Designing a minibinder for an eL20 domain protein

The target is the large ribosomal subunit protein eL20 domain-containing protein from a marine sediment metagenome.

Target sequence: MSEVKIFRISGFYTRNRIKYLFRKDVRAIKEEDALEKVLTLITSTGLLRRQIKIEKIDIIKPKETSDMVLREISTTK

Starting binder sequence: GEEEELEEDEDEMIEIPEELNDFLMDTLLSMKLSVEEKGVKSEEEAQEIMNAGIRALVEFIEENGYQHLQKPVVLFIRDFFSDYVKDYIES

This is the structural model for those sequences.
Amino acid sequence: MSEVKIFRISGFYTRNRIKYLFRKDVRAIKEEDALEKVLTLITSTGLLRRQIKIEKIDIIKPKETSDMVLREISTTK
Amino acid sequence: GEEEELEEDEDEMIEIPEELNDFLMDTLLSMKLSVEEKGVKSEEEAQEIMNAGIRALVEFIEENGYQHLQKPVVLFIRDFFSDYVKDYIES
């Protein structure tokens, strides 16, 4: 029985010698699924996956996220 | 042949913080969705969408104290959106 977790995925992409940092909190059961969600979100802007570097993946508690939607959903009984 | 300076890129790169980049990405996505919903046929038709996105971005920048990063971020969204629109029209 798998639980939905909140993954905090941090990294950056580089364009024209500027580093664009990102930190995304996403709901997923597995780390692979969470990573796919974040990569899909970033590439939907037009960036290529090879331009994206992932630096850190953490599992966080709902109270640690600043995303109010994720916080409400994850704490709902 | 001359080589570009590769080594110093890692030490002196301008960084766009997560908060600003998050807003930048959300704004760009909204602009792309607006192009698709409207069925933009020319770069001129996309101008209103780009202006609105840039205005929102500048307002966010000013509210949150990111004025020192305004130039690279505005150039990014302008260039990225223009390329997207050209590709969208040609498809």

All structures and binding outcomes here are computed, not measured.

The first candidate makes two substitutions in the binder, Glu15Lys and Phe76Leu. Glu15, in the strand, touches target Lys19, while Phe76, in helix 4, rests against target Tyr13, Arg15 and Tyr20. How would the pair change the interaction? It is predicted to weaken it greatly, leaving no reliable bound arrangement. Leucine may fill the ring's space poorly, or the new lysine may repel target Lys19. The starting design remains the incumbent, the best so far.

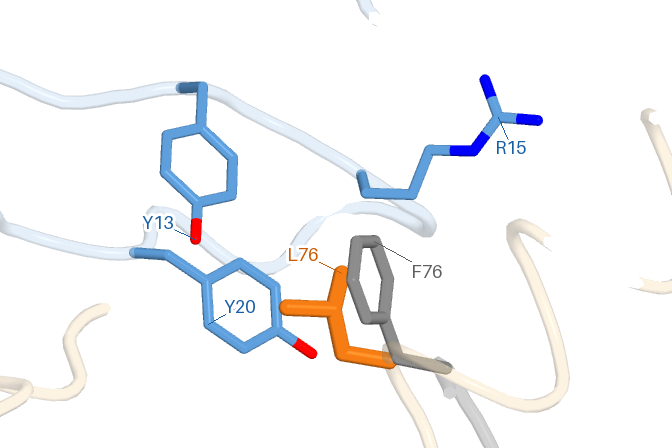
Phe76Leu beside target Tyr13, Arg15 and Tyr20, with the old side chain gray, the new one orange and target residues blue. Each close-up shows one of several predicted models, with close polar atoms joined by dashes; a bond that most other predictions lack is treated as absent in the text.

Binder Ile14, in the strand, touches target Ile18 and forms a backbone hydrogen bond with target Lys19. Suppose Ile14Val were introduced: what would happen to binding? Little change is predicted. Valine keeps these contacts, so the extra carbon seems dispensable. The incumbent stays.

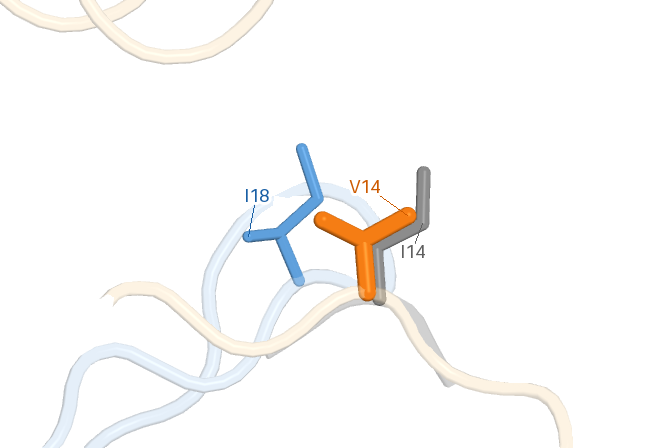
Ile14Val beside target Ile18.

Binder Asp9, in helix 1, grazes target Arg17, and the strand's Met13 lies against target Thr14, Arg17 and Ile18. Do Asp9Gly and Met13Thr reduce affinity? No, predicted affinity is about the same, and neither is kept. Gly9 makes no lasting contact, Thr13 meets target Lys19, and binder Leu29 reaches target Thr45. Neither original side chain appears essential.

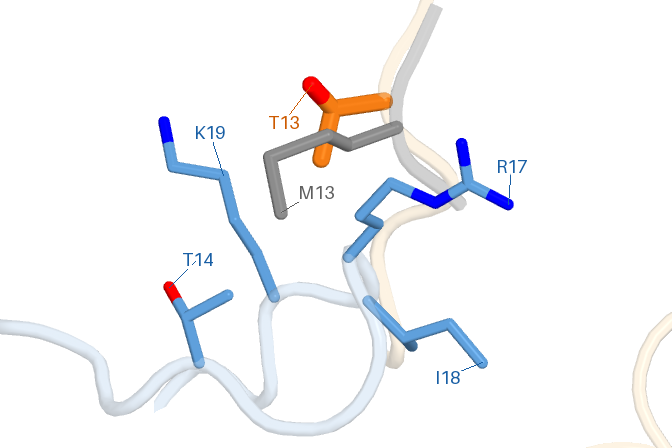
Met13Thr with target Thr14, Arg17, Ile18 and Lys19.

Binder Phe80, in helix 4, nestles against target Arg15, Thr45, Gly46 and Leu47. Is binding with Phe80Trp tighter, looser or the same? About the same, by prediction, so phenylalanine stays. Tryptophan touches only target Thr45 and hydrogen-bonds to its backbone, which may offset the lost packing.

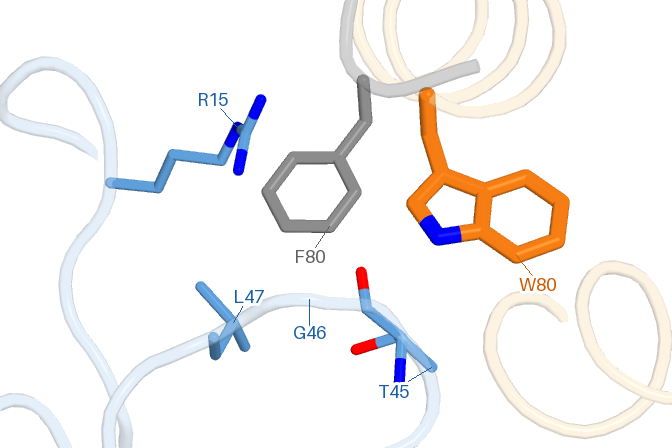
Phe80Trp with target Arg15, Thr45, Gly46 and Leu47.

The binder strand's Ile16 contacts target Ile18 and Tyr20 and pairs with the backbone of target Lys19 and Leu21. Does a candidate combining Ile16Arg with Phe80Tyr, at the helix 4 site just described, bind less well than the incumbent? Yes, it is predicted to bind far less well, and no dependable complex emerges. Both substitutions put polar groups where hydrophobic side chains were packed, so either could be responsible.

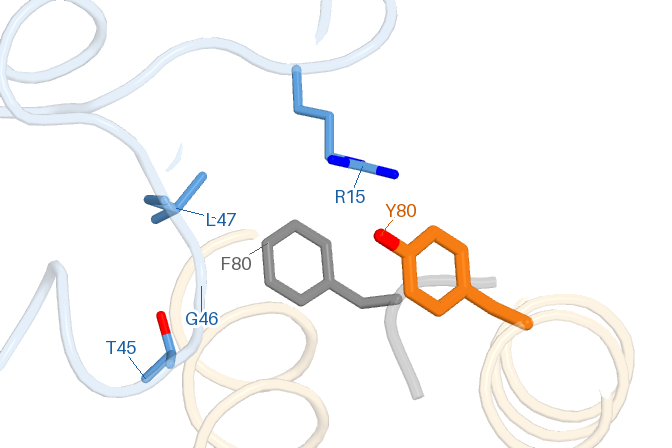
Phe80Tyr, overlaid on the earlier pose, with target Arg15, Thr45, Gly46 and Leu47.

Glu15Asp shortens the binder side chain beside target Lys19, and Phe80Met replaces the ring against target Arg15 and Thr45 through Leu47. Would they be expected to raise or lower binding? Neither, and the incumbent stays. Asp15 touches target Lys19 and Leu21, while Met80 keeps the ring's partners except Thr45. Binder Leu29 picks up that threonine, and binder Met13 loses target Ile18. A flexible hydrophobic side chain can apparently stand in for the ring here.

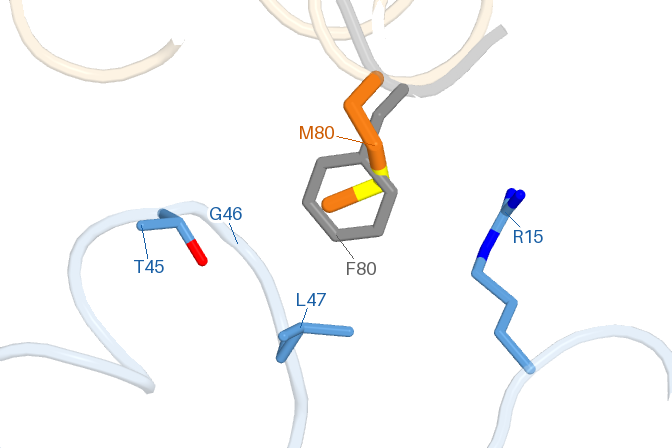
Phe80Met with target Arg15, Thr45, Gly46 and Leu47.

Binder Glu5, in helix 1, has no lasting target contact, whereas Met25, in helix 2, lies against target Ile42 and Thr45. How would Glu5Trp and Met25Asn, together with Glu15Gln and Phe80Ser at the sites just examined, change the interaction? They would weaken it sharply, according to the prediction, which finds no convincing placement. Small polar residues at binder positions 25 and 80 plausibly give up hydrophobic packing, though no substitution is isolated.

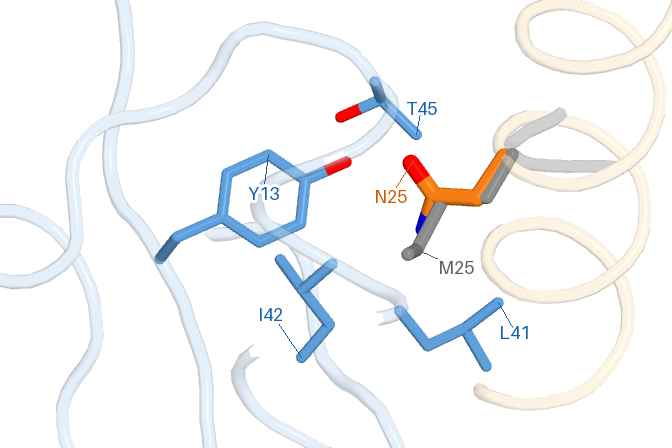
Met25Asn, overlaid on the earlier pose, with target Tyr13, Leu41, Ile42 and Thr45.

Suppose Ile16Leu were introduced in the binder strand, where isoleucine touches target Ile18 and Tyr20 and bonds to the backbone of Lys19 and Leu21. What would happen to binding? It is predicted to improve, and this candidate becomes the incumbent. Leu16 keeps target Tyr20 and the Leu21 bond while the binder shifts. Binder Glu12 now pairs with the backbone of target Arg17 and Lys19, and binder Asp11 touches that lysine as Glu15 leaves it. Binder Met13 releases target Arg17 and Ile18. Moving the side chain's branch point may let the strands pair more favorably.

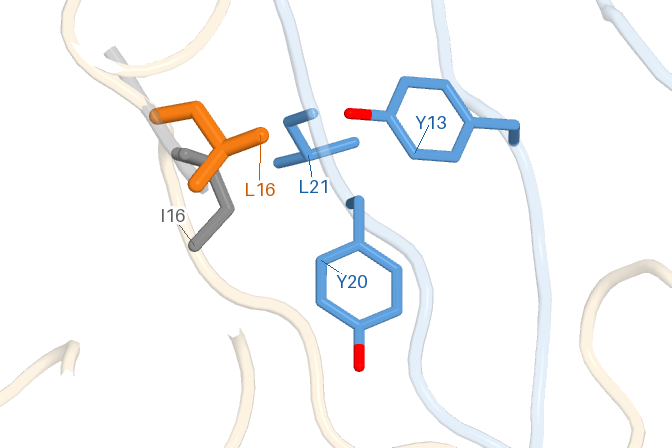
Ile16Leu, with the old binder overlaid on the new pose, near target Tyr13, Tyr20 and Leu21.

In binder helix 2, Asp22 forms a salt bridge with target Lys24, and Leu29 touches target Ser44. Asp83, in helix 4, bridges to target Arg15, while Glu7, in helix 1, has no regular partner. Do Glu7His, Asp22Ala, Leu29Ile and Asp83Gln reduce affinity? Yes, predicted affinity falls steeply, with no trustworthy bound structure. Removing the acids that meet the target's positive charges is a likely cause, though untested separately.

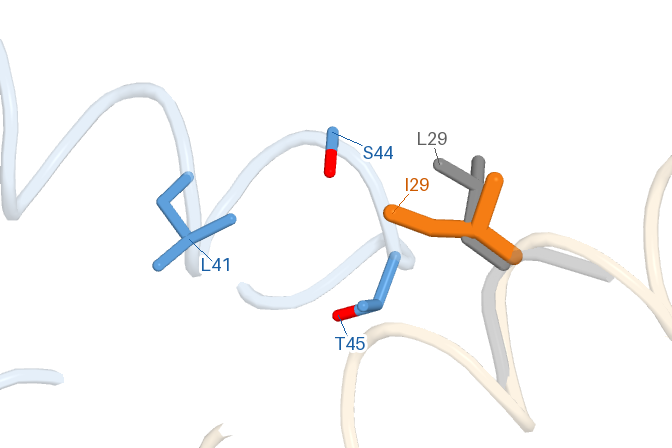
Leu29Ile, overlaid on the earlier pose, with target Leu41, Ser44 and Thr45.

Binder Met13 now touches target Lys19 and Leu21, and Lys32, in helix 2, hydrogen-bonds to the backbone of target Ser44. What is the verdict on Met13Val with Lys32Arg: tighter, looser or the same? Much looser, by prediction. Both new residues keep these contacts, and Arg32 also leans on the serine. However, binder Leu16 loses its bond to target Leu21, and binder Glu18 loses packing with target Lys24 and a bond to Asp25. The local contacts do not explain these distant losses.

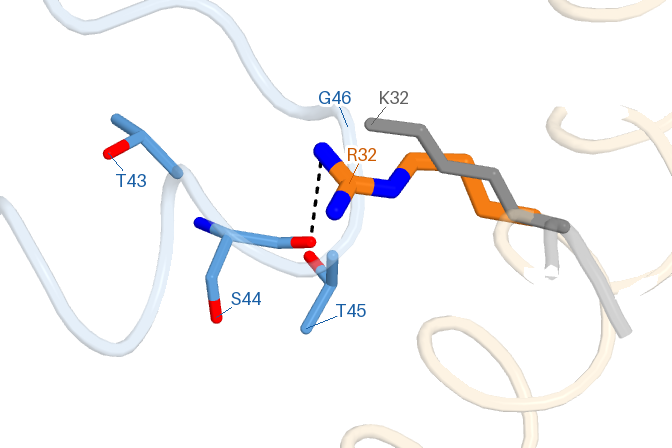
Lys32Arg with target Thr43, Ser44, Thr45 and Gly46.

Binder Phe80 still meets target Arg15, Thr45, Gly46 and Leu47. Does Phe80Trp, now made with Leu16 present, bind less well than the incumbent? Yes, far less well in the prediction, which cannot place it reliably. The shifted binder may have less room for the larger ring. A substitution tolerated in one design need not be tolerated in another.

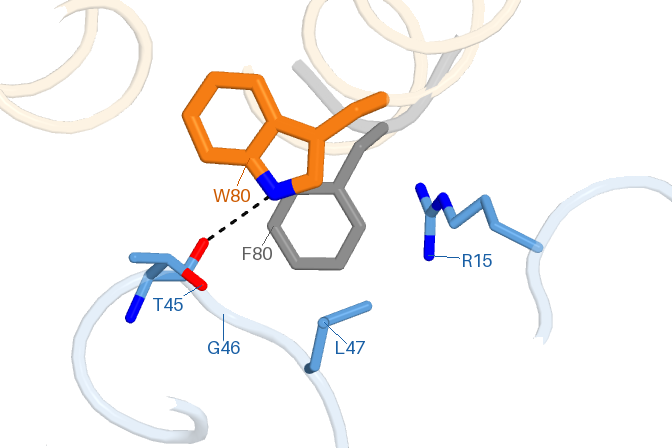
Phe80Trp near target Arg15, Thr45, Gly46 and Leu47.

Another candidate pairs Phe80Trp, at that same patch, with Lys32Arg, at the binder's bond to target Ser44. Relative to the incumbent, would this be expected to raise or lower binding? Lower it, by a wide margin. Arg32 keeps the bond, but Trp80 touches only target Thr45. Binder Glu18 loses its bond to target Asp25, and binder Asn21 leaves target Phe22. Arginine apparently cannot compensate for the tryptophan.

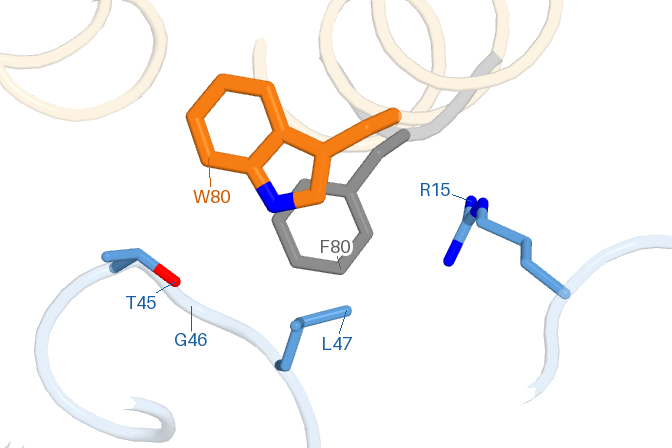
Phe80Trp alongside target Arg15, Thr45, Gly46 and Leu47.

Binder Ile14 touches target Ile18 and now pairs with the backbone of target Lys19 and Leu21. Glu19, in binder helix 2, has no stable contact. How would Ile14Val and Glu19Pro, combined with Lys32Arg and Phe80Trp, change the interaction? They are predicted to weaken it greatly. Val14 adds target Tyr20, Pro19 stays unengaged, and Arg32 keeps its bond. Trp80 touches and bonds to target Thr45 alone. Binder Glu12 loses its bond to target Arg17, and binder Leu29 leaves target Ser44. Tryptophan is the leading suspect, since it harms this incumbent by itself.

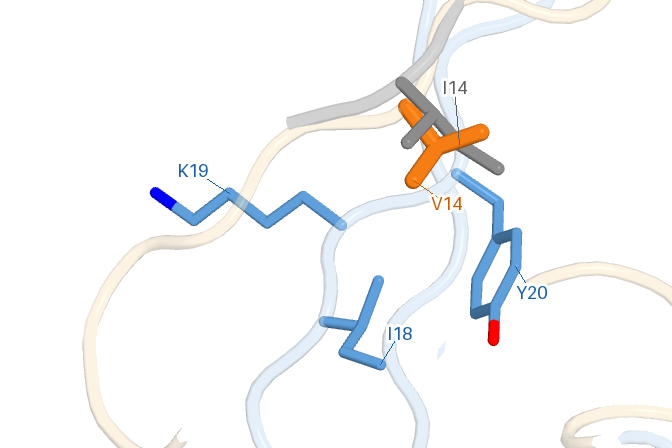
Ile14Val with target Ile18, Lys19 and Tyr20.

Binder Asn21, in helix 2, hydrogen-bonds to target Tyr13 and touches Phe22. Asp79, in binder helix 4, hydrogen-bonds to target Asn16. Suppose Asn21Phe and Asp79Ser were introduced: what would happen to binding? It is expected to improve, and both enter the incumbent. Phe21 lies against target Phe22, Lys24 and Ile42, Ser79 bonds to target Arg15 and Asn16, and binder Met25 reaches target Leu41. Covering hydrophobic surface may outweigh the lost hydrogen bond, although the serine could also contribute.

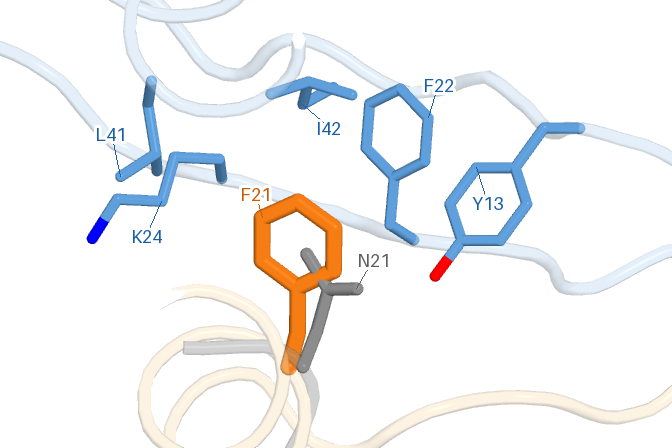
Asn21Phe with target Tyr13, Phe22, Lys24, Leu41 and Ile42.

Binder Glu18, in helix 2, forms a salt bridge with target Lys24 and bonds to the backbone of target Asp25, close to that residue's like charge. Binder Lys32 bonds to target Ser44 and touches Thr45. Do Glu18Trp and Lys32Gln reduce affinity? Yes, the predicted drop is large, and no credible complex remains. Losing the salt bridge and adding bulk may cost more than relieving the repulsion gains, but glutamine's share is unknown.

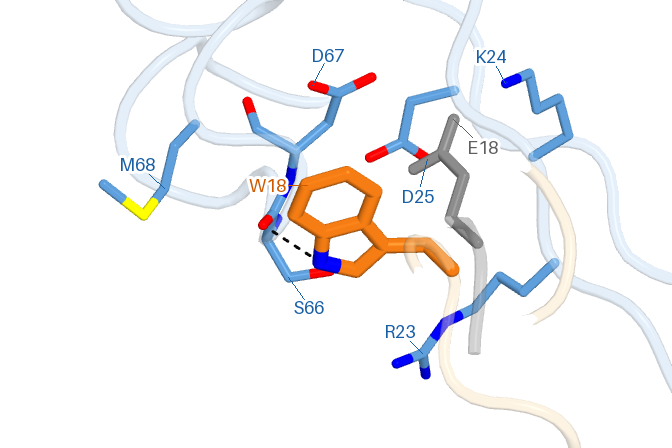
Glu18Trp with target Arg23, Lys24, Asp25, Ser66, Asp67 and Met68.

Binder Ile14 rests on target Ile18 within the strand pairing, and Leu28, in helix 2, touches target Thr45. Would Ile14Trp with Leu28Val bind more tightly, more loosely or the same? Predicted binding is about the same, so neither is adopted. Trp14 loses target Ile18 but keeps its backbone bonds, Val28 retains target Thr45, and binder Phe21 gains target Leu41. At position 14, backbone pairing seems to matter more than side-chain size.

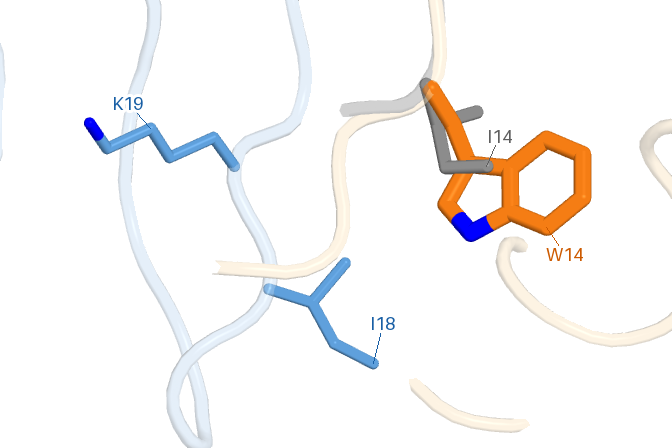
Ile14Trp with target Ile18 and Lys19.

Binder Ser79 hydrogen-bonds to target Arg15 and Asn16. Does the Ser79Tyr candidate bind less well than the incumbent? Yes, it is predicted to bind less well. Tyrosine lies against both residues but bonds only to Asn16, and binder Lys32 loses its bond to target Ser44. The bulky ring may nudge the binder away from its preferred seating.

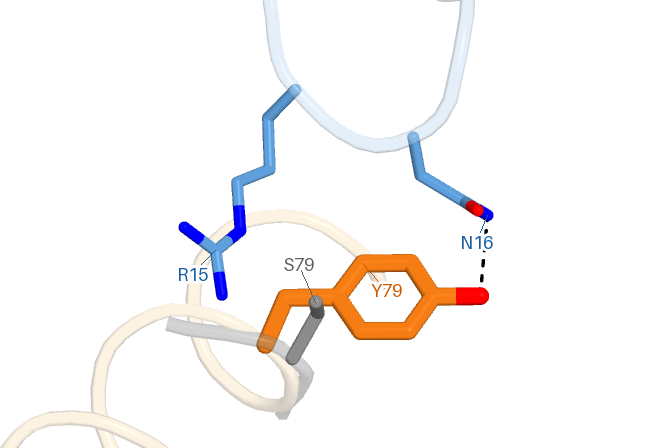
Ser79Tyr with target Arg15 and Asn16.

In the binder strand, Met13 touches target Lys19 and Leu21, while Ile14 pairs with their backbone and touches target Ile18. Leu24, in helix 2, only brushes target Tyr13, and Asn51, in helix 3, has no lasting contact. Would Met13Val, Ile14Val, Leu24His and Asn51Arg be expected to raise or lower binding? Raise it, and all are kept. Val13 retains its partners, Val14 adds target Tyr20, His24 hydrogen-bonds to target Tyr13, and Arg51 stays unengaged. Binder Glu10 and Pro72 gain target Lys19 and Ile18, respectively, and Phe21 takes over target Leu41 from Met25. The histidine's bond and valine's preference for strands may both help, but no substitution can be credited alone.

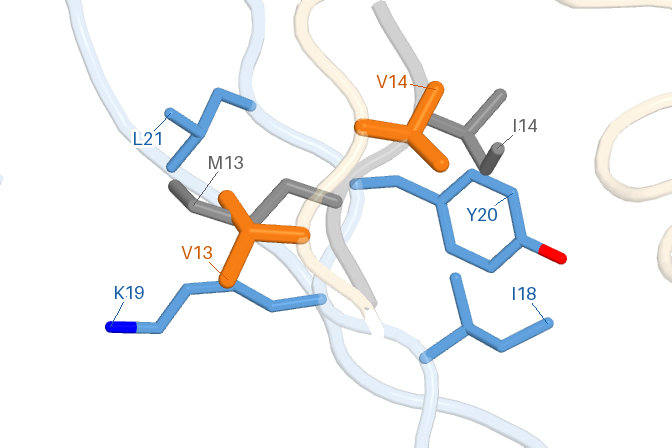
Ile14Val and Met13Val with target Ile18, Lys19, Tyr20 and Leu21.

This candidate is the best overall, with a confidently modelled interface and far better predicted binding than the start. It carries Met13Val, Ile14Val, Ile16Leu, Asn21Phe, Leu24His, Asn51Arg and Asp79Ser.

Final binder sequence: GEEEELEEDEDEVVELPEELFDFHMDTLLSMKLSVEEKGVKSEEEAQEIMRAGIRALVEFIEENGYQHLQKPVVLFIRSFFSDYVKDYIES

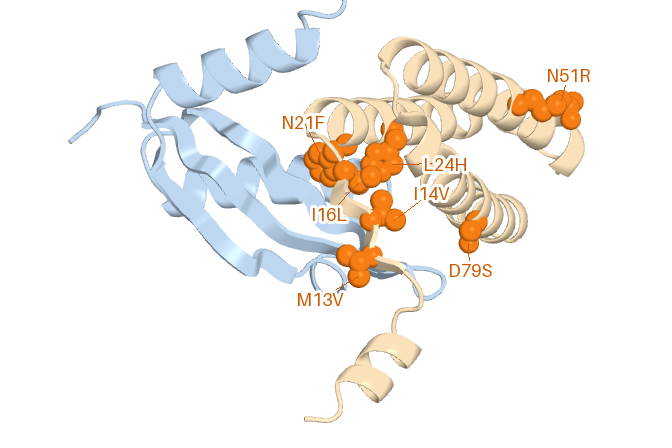
The final complex, with the target pale blue, the binder pale orange and side chains that differ from the start as orange spheres.

The predictions favor a binder strand whose positions 12, 14 and 16 pair with the backbone of target Lys19 and Leu21. Leucine at 16, against target Tyr20, is the only improvement shown in isolation, while positions 13 and 14 accept varied side chains. From the helices, they favor hydrophobic cover: binder Phe21 and Met25 around target Tyr13 and Ile42, Leu28 on target Thr45, and Phe76 and Phe80 by target Arg15 and Leu47.

Around this core, the favored design offers acids at 11, 18, 22 and 83 to target Arg17, Lys24 and Arg15. It also makes hydrogen bonds from His24 to target Tyr13, from Lys32 to target Ser44, and from a small Ser79 to target Arg15 and Asn16.

The predictions disfavor tyrosine at binder position 79 and, once Leu16 is present, tryptophan at 80. With less certainty, because the substitutions come in groups, they also argue against polar residues at 16, 25 or 80, shrinking Phe76, replacing Lys32, and removing the acids that face target Lys24 and Arg15.